The target is a cutinase from the rust fungus Puccinia, and the sequence used may be just one domain of it.

Target sequence: MVFFSFKKVILLASLAATNVRDGIAENVCRSTSKCPSYYMIGARGTGEGPNGSLAYTTLYQKVLSAVPGGAKEELDYSTIVEYSTTVKQGAQTEARFIIETLAKCPQTLFVLLGYSKGAMVQTQALNMKEIPRNRIAAVVLFGNPYFRAGLPQNKCGGNTGMGNVSRSGVRMPSELSDRVYDCCAPRDKVCQSIAHGSNQPHGSYPGRHEDNATQFVIQKLRARLFRPAVVANHPQHP

Starting minibinder: MDFKEYLKKQKKLLKEIFLEYGGSEEEFEKLMDLINHDLPKGREYIKEVFGEGSEEAKEVDDLVDDLVQ

Predicted complex (target, then binder):
Amino acid sequence: MVFFSFKKVILLASLAATNVRDGIAENVCRSTSKCPSYYMIGARGTGEGPNGSLAYTTLYQKVLSAVPGGAKEELDYSTIVEYSTTVKQGAQTEARFIIETLAKCPQTLFVLLGYSKGAMVQTQALNMKEIPRNRIAAVVLFGNPYFRAGLPQNKCGGNTGMGNVSRSGVRMPSELSDRVYDCCAPRDKVCQSIAHGSNQPHGSYPGRHEDNATQFVIQKLRARLFRPAVVANHPQHP
Amino acid sequence: MDFKEYLKKQKKLLKEIFLEYGGSEEEFEKLMDLINHDLPKGREYIKEVFGEGSEEAKEVDDLVDDLVQ
Repeated sequence: MVFFSFKKVILLASLAATNVRDGIAENVCRSTSKCPSYYMIGARGTGEGPNGSLAYTTLYQKVLSAVPGGAKEELDYSTIVEYSTTVKQGAQTEARFIIETLAKCPQTLFVLLGYSKGAMVQTQALNMKEIPRNRIAAVVLFGNPYFRAGLPQNKCGGNTGMGNVSRSGVRMPSELSDRVYDCCAPRDKVCQSIAHGSNQPHGSYPGRHEDNATQFVIQKLRARLFRPAVVANHPQHP
Repeated sequence: MDFKEYLKKQKKLLKEIFLEYGGSEEEFEKLMDLINHDLPKGREYIKEVFGEGSEEAKEVDDLVDDLVQ
């Protein structure tokens, strides 16, 4: 679906509202049981079909298996060869989904995944003030057109240059850098606009790169979901 | 040059080269539809039009790479 499944968002909101109205007393004990512990939201690259990206389809399955209680949502946005409007609309659709999910499920964490054009969507979404950044557990970008060499979040060996759209000035917020996996394969010309870059590495993310990004996501989720509540019980008399 | 202007220039160049190599207007429209909705099939279609392994197919494929992110 083109618009982060606007029909799905409306349907989910309607179902959630119906469930709340059906029995507040009956739902008190299970209000958190319908909420996923985390939601992965994937944004596809240009020309990819509606079912996900070559870069993160395996990541979805491995994370869901390794960290129970999650859900995934493939962002329903236009993946045509156009970027200024459709990326912005994709980011807005995602922000609306996150806000509406948190209204029902305030403890849900989010994992944002983007391949190519989809990495632009995720970066623009995270620059929107409406997104509560403390609910973002991890961000994984593959072949990112906004990539810039020399940043601490940079992974996968592409260590020079900058992405094709990096001169736009759109930046991943620096406060998120410890939760971002900005994976640029060596010589991928989309994320390294260098003289000897090519598009062949832009299709190389399945396998080792995706597997390493998968482990990053698992680690970040486990740190947030299984963290002891030590600060809440700090002694007041030391 | 900003990326929107670059993209317009690259789309025009792709069409010019595609027609120069003997592709038709109808084939170009099909290619663009495939690129927008099913990129792997779009790349295979380039091979159908110009022949697998041809220099023409390779150059058209490289020009498509300049459009996709």

The site is mostly loops, including target T46 to G49, T79 to V81, Y83, S116, N164, V165, K189 and V190, with K117 on a helix. Every structure and binding change here is a model's prediction, not an observation. All changes are in the binder, and each design is compared with the working design, the best so far.

## Design 1

F3L alters a residue resting on target Y83 and V165. Q69N shortens the terminal residue, which hydrogen-bonds to target N164 and, through its backbone, to T46, Y83, S116 and K117. Here the pair sharply lowers predicted binding. No reliable pose emerges, and either smaller side chain could be responsible.

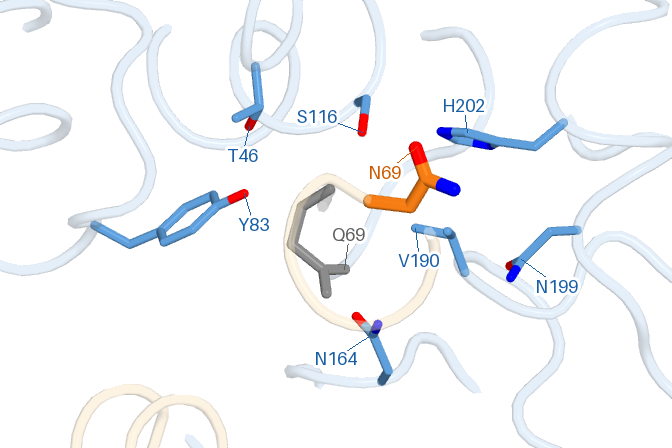
Q69N near target T46, Y83, S116 and N164, with the old side chain gray, the new one orange and target residues blue. In every panel, a dashed line is a polar contact in that particular model; only those that persist from model to model count as bonds in the text.

## Design 2

R43K changes a residue grazing target N199, while Q69N again shortens the terminus. Flagging this pair as probably far looser than the working design in the model. Its placement is uncertain. The repeat casts suspicion on Q69N without isolating it.

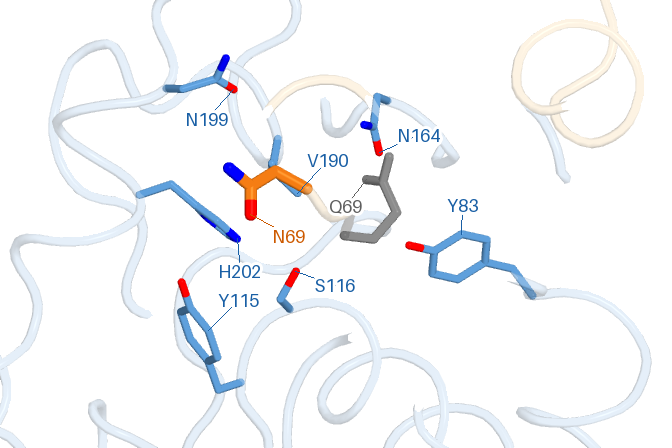
Q69N near target Y83, S116 and N164.

## Design 3

L7F enlarges a leucine lying against target V81 and Y83. L67R adds charge where the backbone bonds to target Y83. Predicted binding for this variant is much weaker than the working design's. The model cannot place it reliably; both larger side chains may crowd that loop.

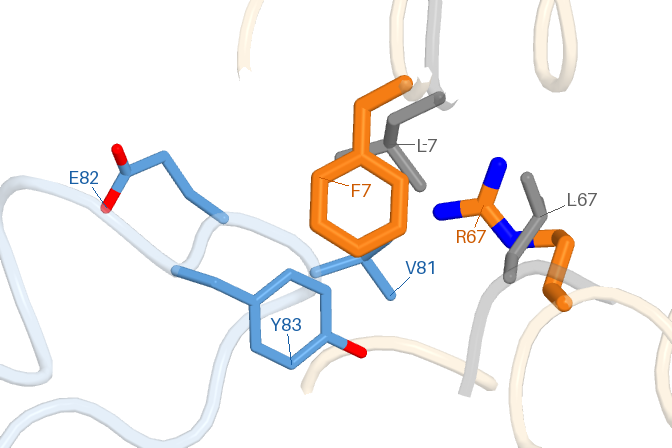
L7F and L67R, overlaid on the earlier pose, near target V81, E82 and Y83.

## Design 4

D38E lengthens a loop residue whose backbone pairs with target G47. The predicted call is much worse, with no dependable pose. Charge is unchanged, so side-chain length or loop shape probably matters.

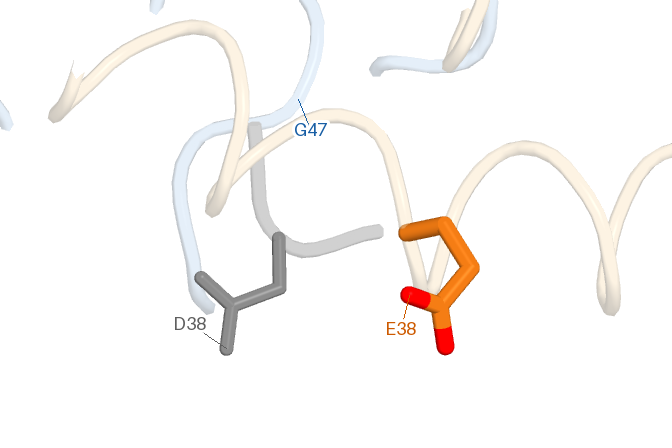
D38E, overlaid on the earlier pose, beside target G47.

## Design 5

F3W enlarges the ring on target Y83 and V165. K11F replaces a lysine that lies against target V81 and bonds to its backbone. Here the changes lower predicted binding. W3 meets target N164 and V165 but leaves Y83, while F11 makes no lasting contact. Either loss could loosen the first helix.

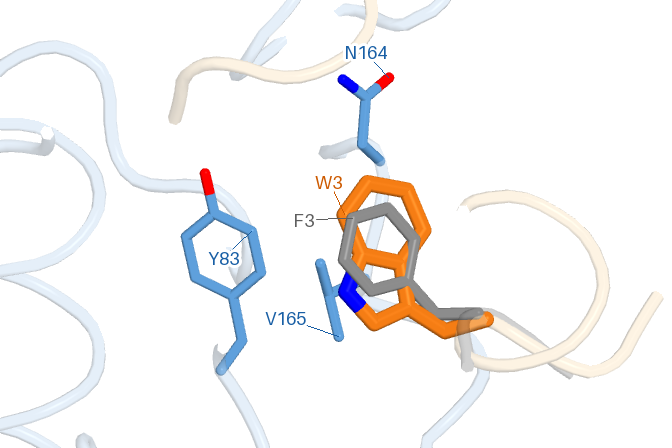
F3W among target Y83, N164 and V165.

## Design 6

F3W and Q69N, both at residues touching target Y83, are joined by L39F, where leucine rests on target G47 and pairs with its backbone. Flagging the trio as probably far looser in the model. Without a credible pose, their effects cannot be separated.

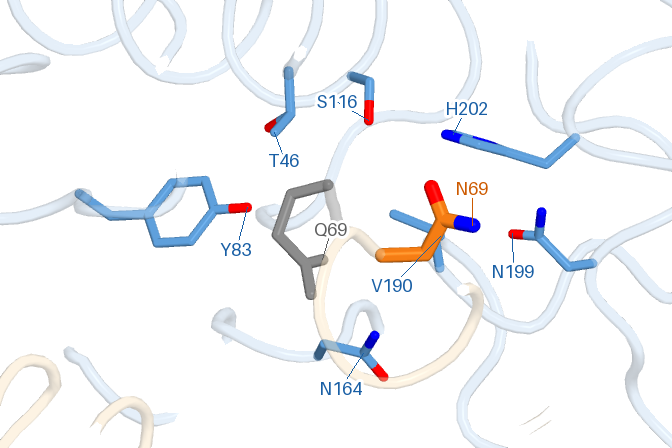
Q69N, overlaid on the earlier pose, near target T46, Y83 and S116.

## Design 7

Q69V replaces the glutamine that touches target Y83 and bonds to N164. This variant's predicted binding is stronger, and it becomes the working design. V69 keeps the backbone bonds and nestles against target Y83, P145 and V190. Nonpolar packing apparently outweighs losing both the N164 bond and binder D66's salt bridge to target K189.

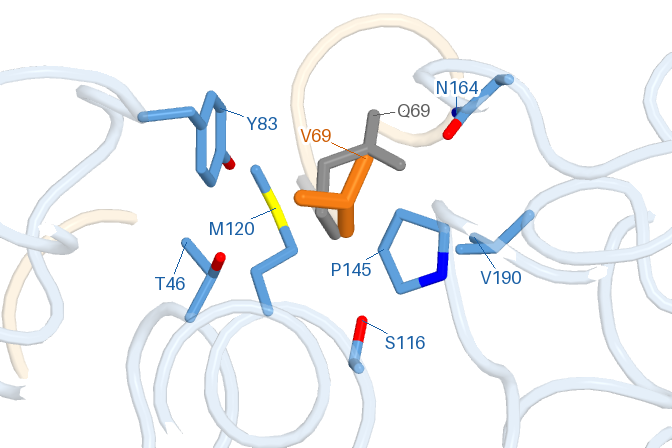
Q69V among target Y83, P145, N164 and V190.

## Design 8

K11L removes the amine that bonds to target V81, and D38N neutralizes a residue now only brushing target G47. The predicted call is much worse. No trustworthy pose is found, so contacts offer no explanation.

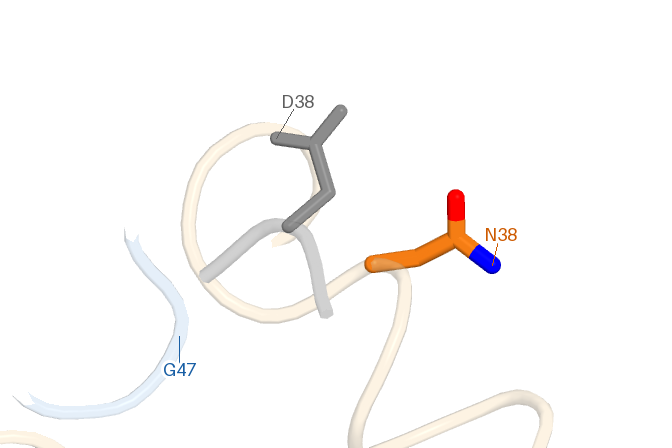
D38N, overlaid on the earlier pose, beside target G47.

## Design 9

L7S shrinks the leucine on target V81 and Y83, E20H alters a residue with no lasting target contact, and V68I enlarges the valine on target T46. Here predicted binding drops steeply. S7 only skims target Y83, and H20 stays uninvolved. I68 and L67 reach target V81, but K11 lets go of it, and L67 loses its bond to target Y83. A weakened hold on that loop is the likely cost.

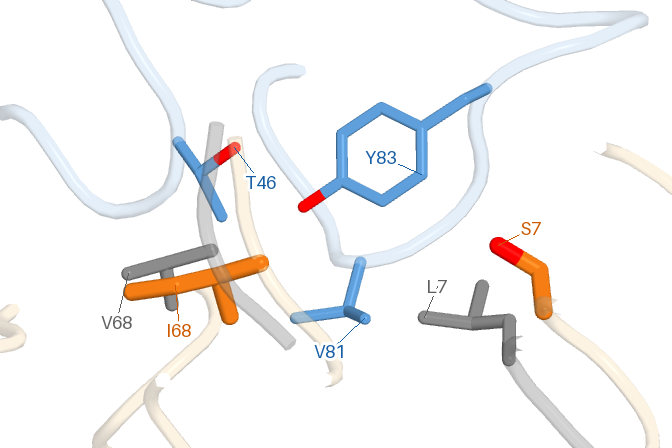
V68I and L7S near target T46, V81 and Y83.

## Design 10

F3M removes the ring on target Y83 and V165, and L7A trims the leucine on target V81 and Y83. Flagging these as probably looser in the model. M3 keeps its partners, while A7 retains only target Y83. Binder D66 regains its salt bridge and L67 meets target V81, but these gains seem not to offset thinner packing from the first helix.

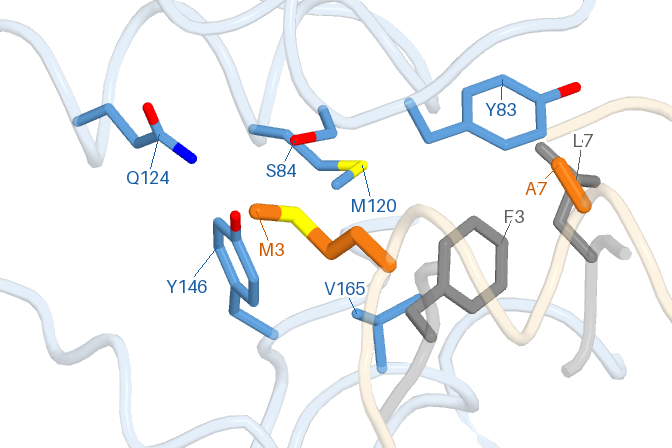
F3M and L7A near target Y83 and V165, with the old binder overlaid on the new pose.

## Design 11

L7T shortens the same leucine, K12E reverses a charge with no lasting target contact, and D38N changes the residue brushing target G47. Predicted binding for this variant is stronger, so all three enter the working design. T7 touches only target Y83, and N38 pairs backbones with target G47. Binder D66 bridges to target K189, and L67 meets target V81. Those last gains also appeared in design 10, so the restored G47 bond may matter, though no change is isolated.

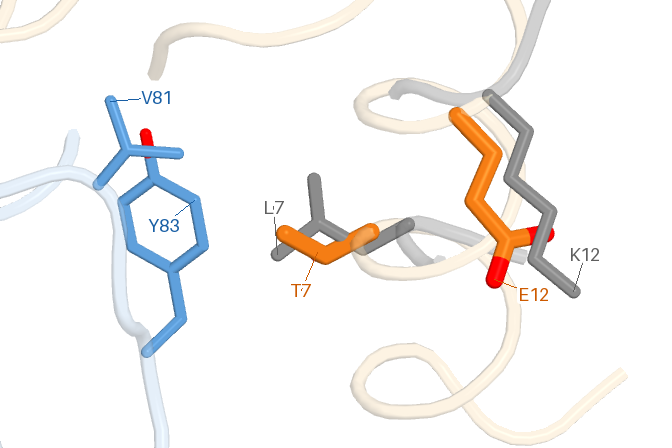
L7T and K12E, with target V81 and Y83.

## Design 12

K11R alters the lysine bonded to target V81, H37Q a residue skimming target G47 to G49 and I80, and N38H the backbone partner of target G47. The predicted call is much worse, with the pose unresolved. As with D38E, extra bulk at position 38 may be unwelcome.

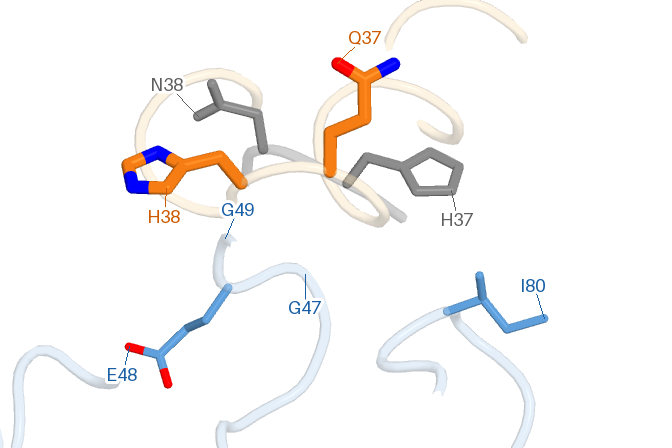
H37Q and N38H near target G47, E48, G49 and I80.

## Design 13

K11L replaces the lysine bonded to target V81, and V69L extends the valine against target Y83, K117, P145 and V190. Here the pair raises predicted binding, and both are carried forward. L11 rests on target V81 without the hydrogen bond. L69 keeps its packing partners and backbone bonds, except the bond to target K117. Leucine may fill the pocket better. K11L and D38N now coexist, so design 8's result evidently depended on the other residues present.

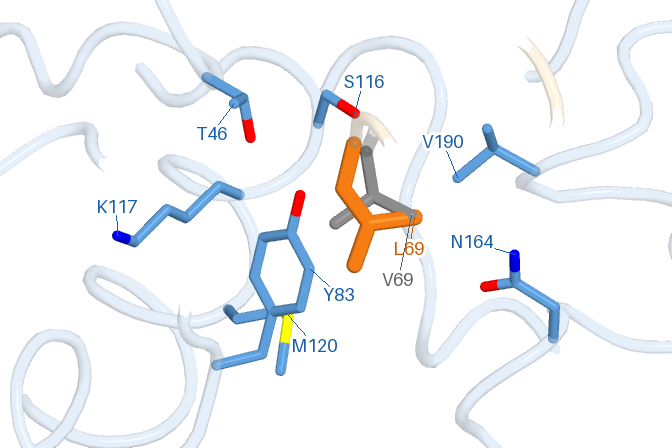
V69L among target T46, Y83, K117 and V190.

## Design 14

I35H changes a residue lightly touching target T46, G47 and V81, and V68S replaces the valine on target T46. Flagging both together as probably far looser in the model. No firm pose results; losing nonpolar surface is a plausible cause.

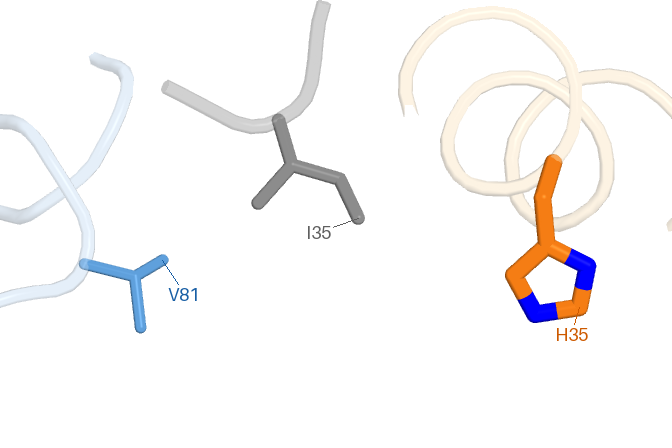
I35H, overlaid on the earlier pose, near target V81.

## Design 15

L39S, V68S and L69K replace residues resting on target G47, T46 and the Y83 pocket, respectively. This variant's predicted binding is far weaker, and its placement is unreliable. Burying lysine in a largely nonpolar pocket would be costly, though both serines also remove packing surface.

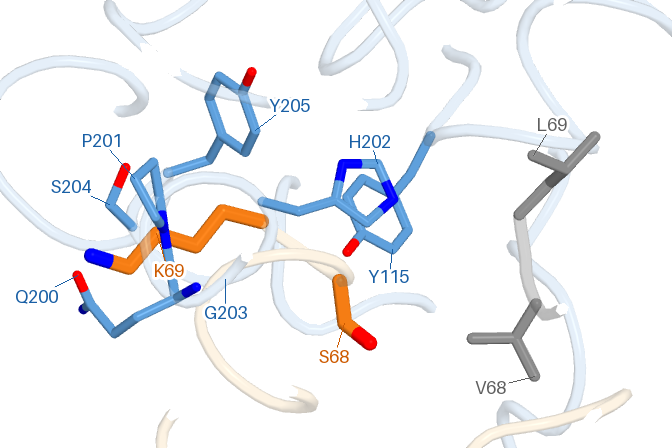
L69K and V68S, overlaid on the earlier pose, near target Y115 and Q200 to Y205.

## Design 16

I35S shrinks the isoleucine skimming target V81. N36Q lengthens a residue touching target I80 and bonded to the V81 backbone, and D66E lengthens the partner of target K189. The predicted call is much worse. There is no convincing pose; longer side chains may misalign the polar contacts, or I35 may be needed.

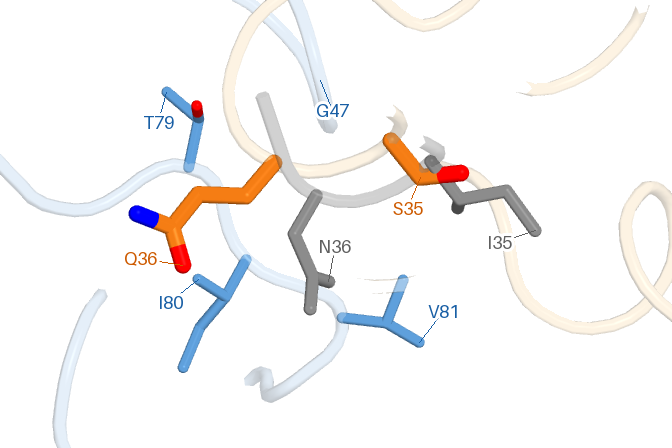
N36Q and I35S near target G47, I80 and V81.

## Design 17

I35Q alone replaces the isoleucine skimming target T46, G47 and V81. Here the change greatly lowers predicted binding. Q35 makes the same light contacts, but binder L11 leaves target V81. I35 may support the binder's own helix packing, which would fit the results with histidine and serine too.

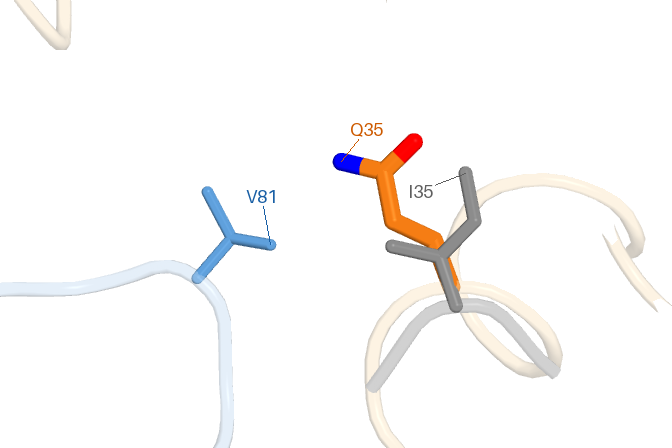
I35Q near target V81.

## What the target wants

Design 13 is the best overall, carrying L7T, L11 in place of K11, K12E, D38N and Q69L. It has a confidently modelled interface and is predicted to bind far better than the start.

Final sequence: MDFKEYTKKQLELLKEIFLEYGGSEEEFEKLMDLINHNLPKGREYIKEVFGEGSEEAKEVDDLVDDLVL

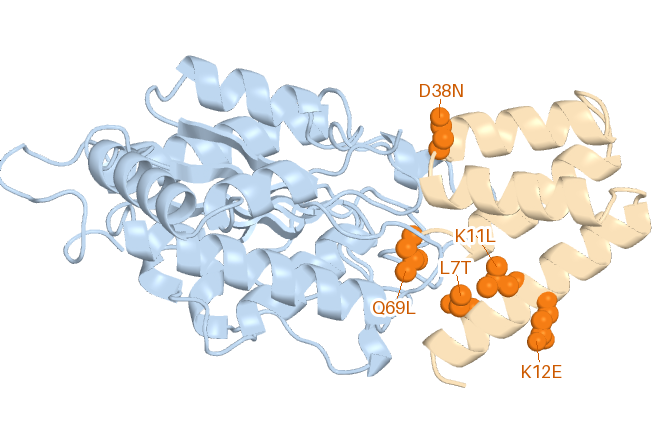
The final complex, with the target pale blue, the binder pale orange and side chains that differ from the start as orange spheres.

The predictions favor a nonpolar residue at binder position 69, leucine or valine, tucked against target Y83, K117, P145 and V190 while its backbone bonds to T46, Y83 and S116. In the first helix, they favor F3 on target Y83, N164 and V165, with T7 on Y83 and L11 on V81, although the last two were accepted only alongside other changes.

The favored design also keeps short polar side chains at binder N36, for the target V81 backbone, and D66, for target K189. A compact N38 and a nonpolar L39 pair backbones with target G47, while L67 and V68 cover target V81 and T46.

The clearest things to avoid are glutamate at 38 and glutamine at 35, each sharply unfavorable alone in the predictions. Asparagine or lysine at 69, serine at 68 and larger aromatics at 3, 7, 11 or 39 also fare poorly, but were tested only in combination.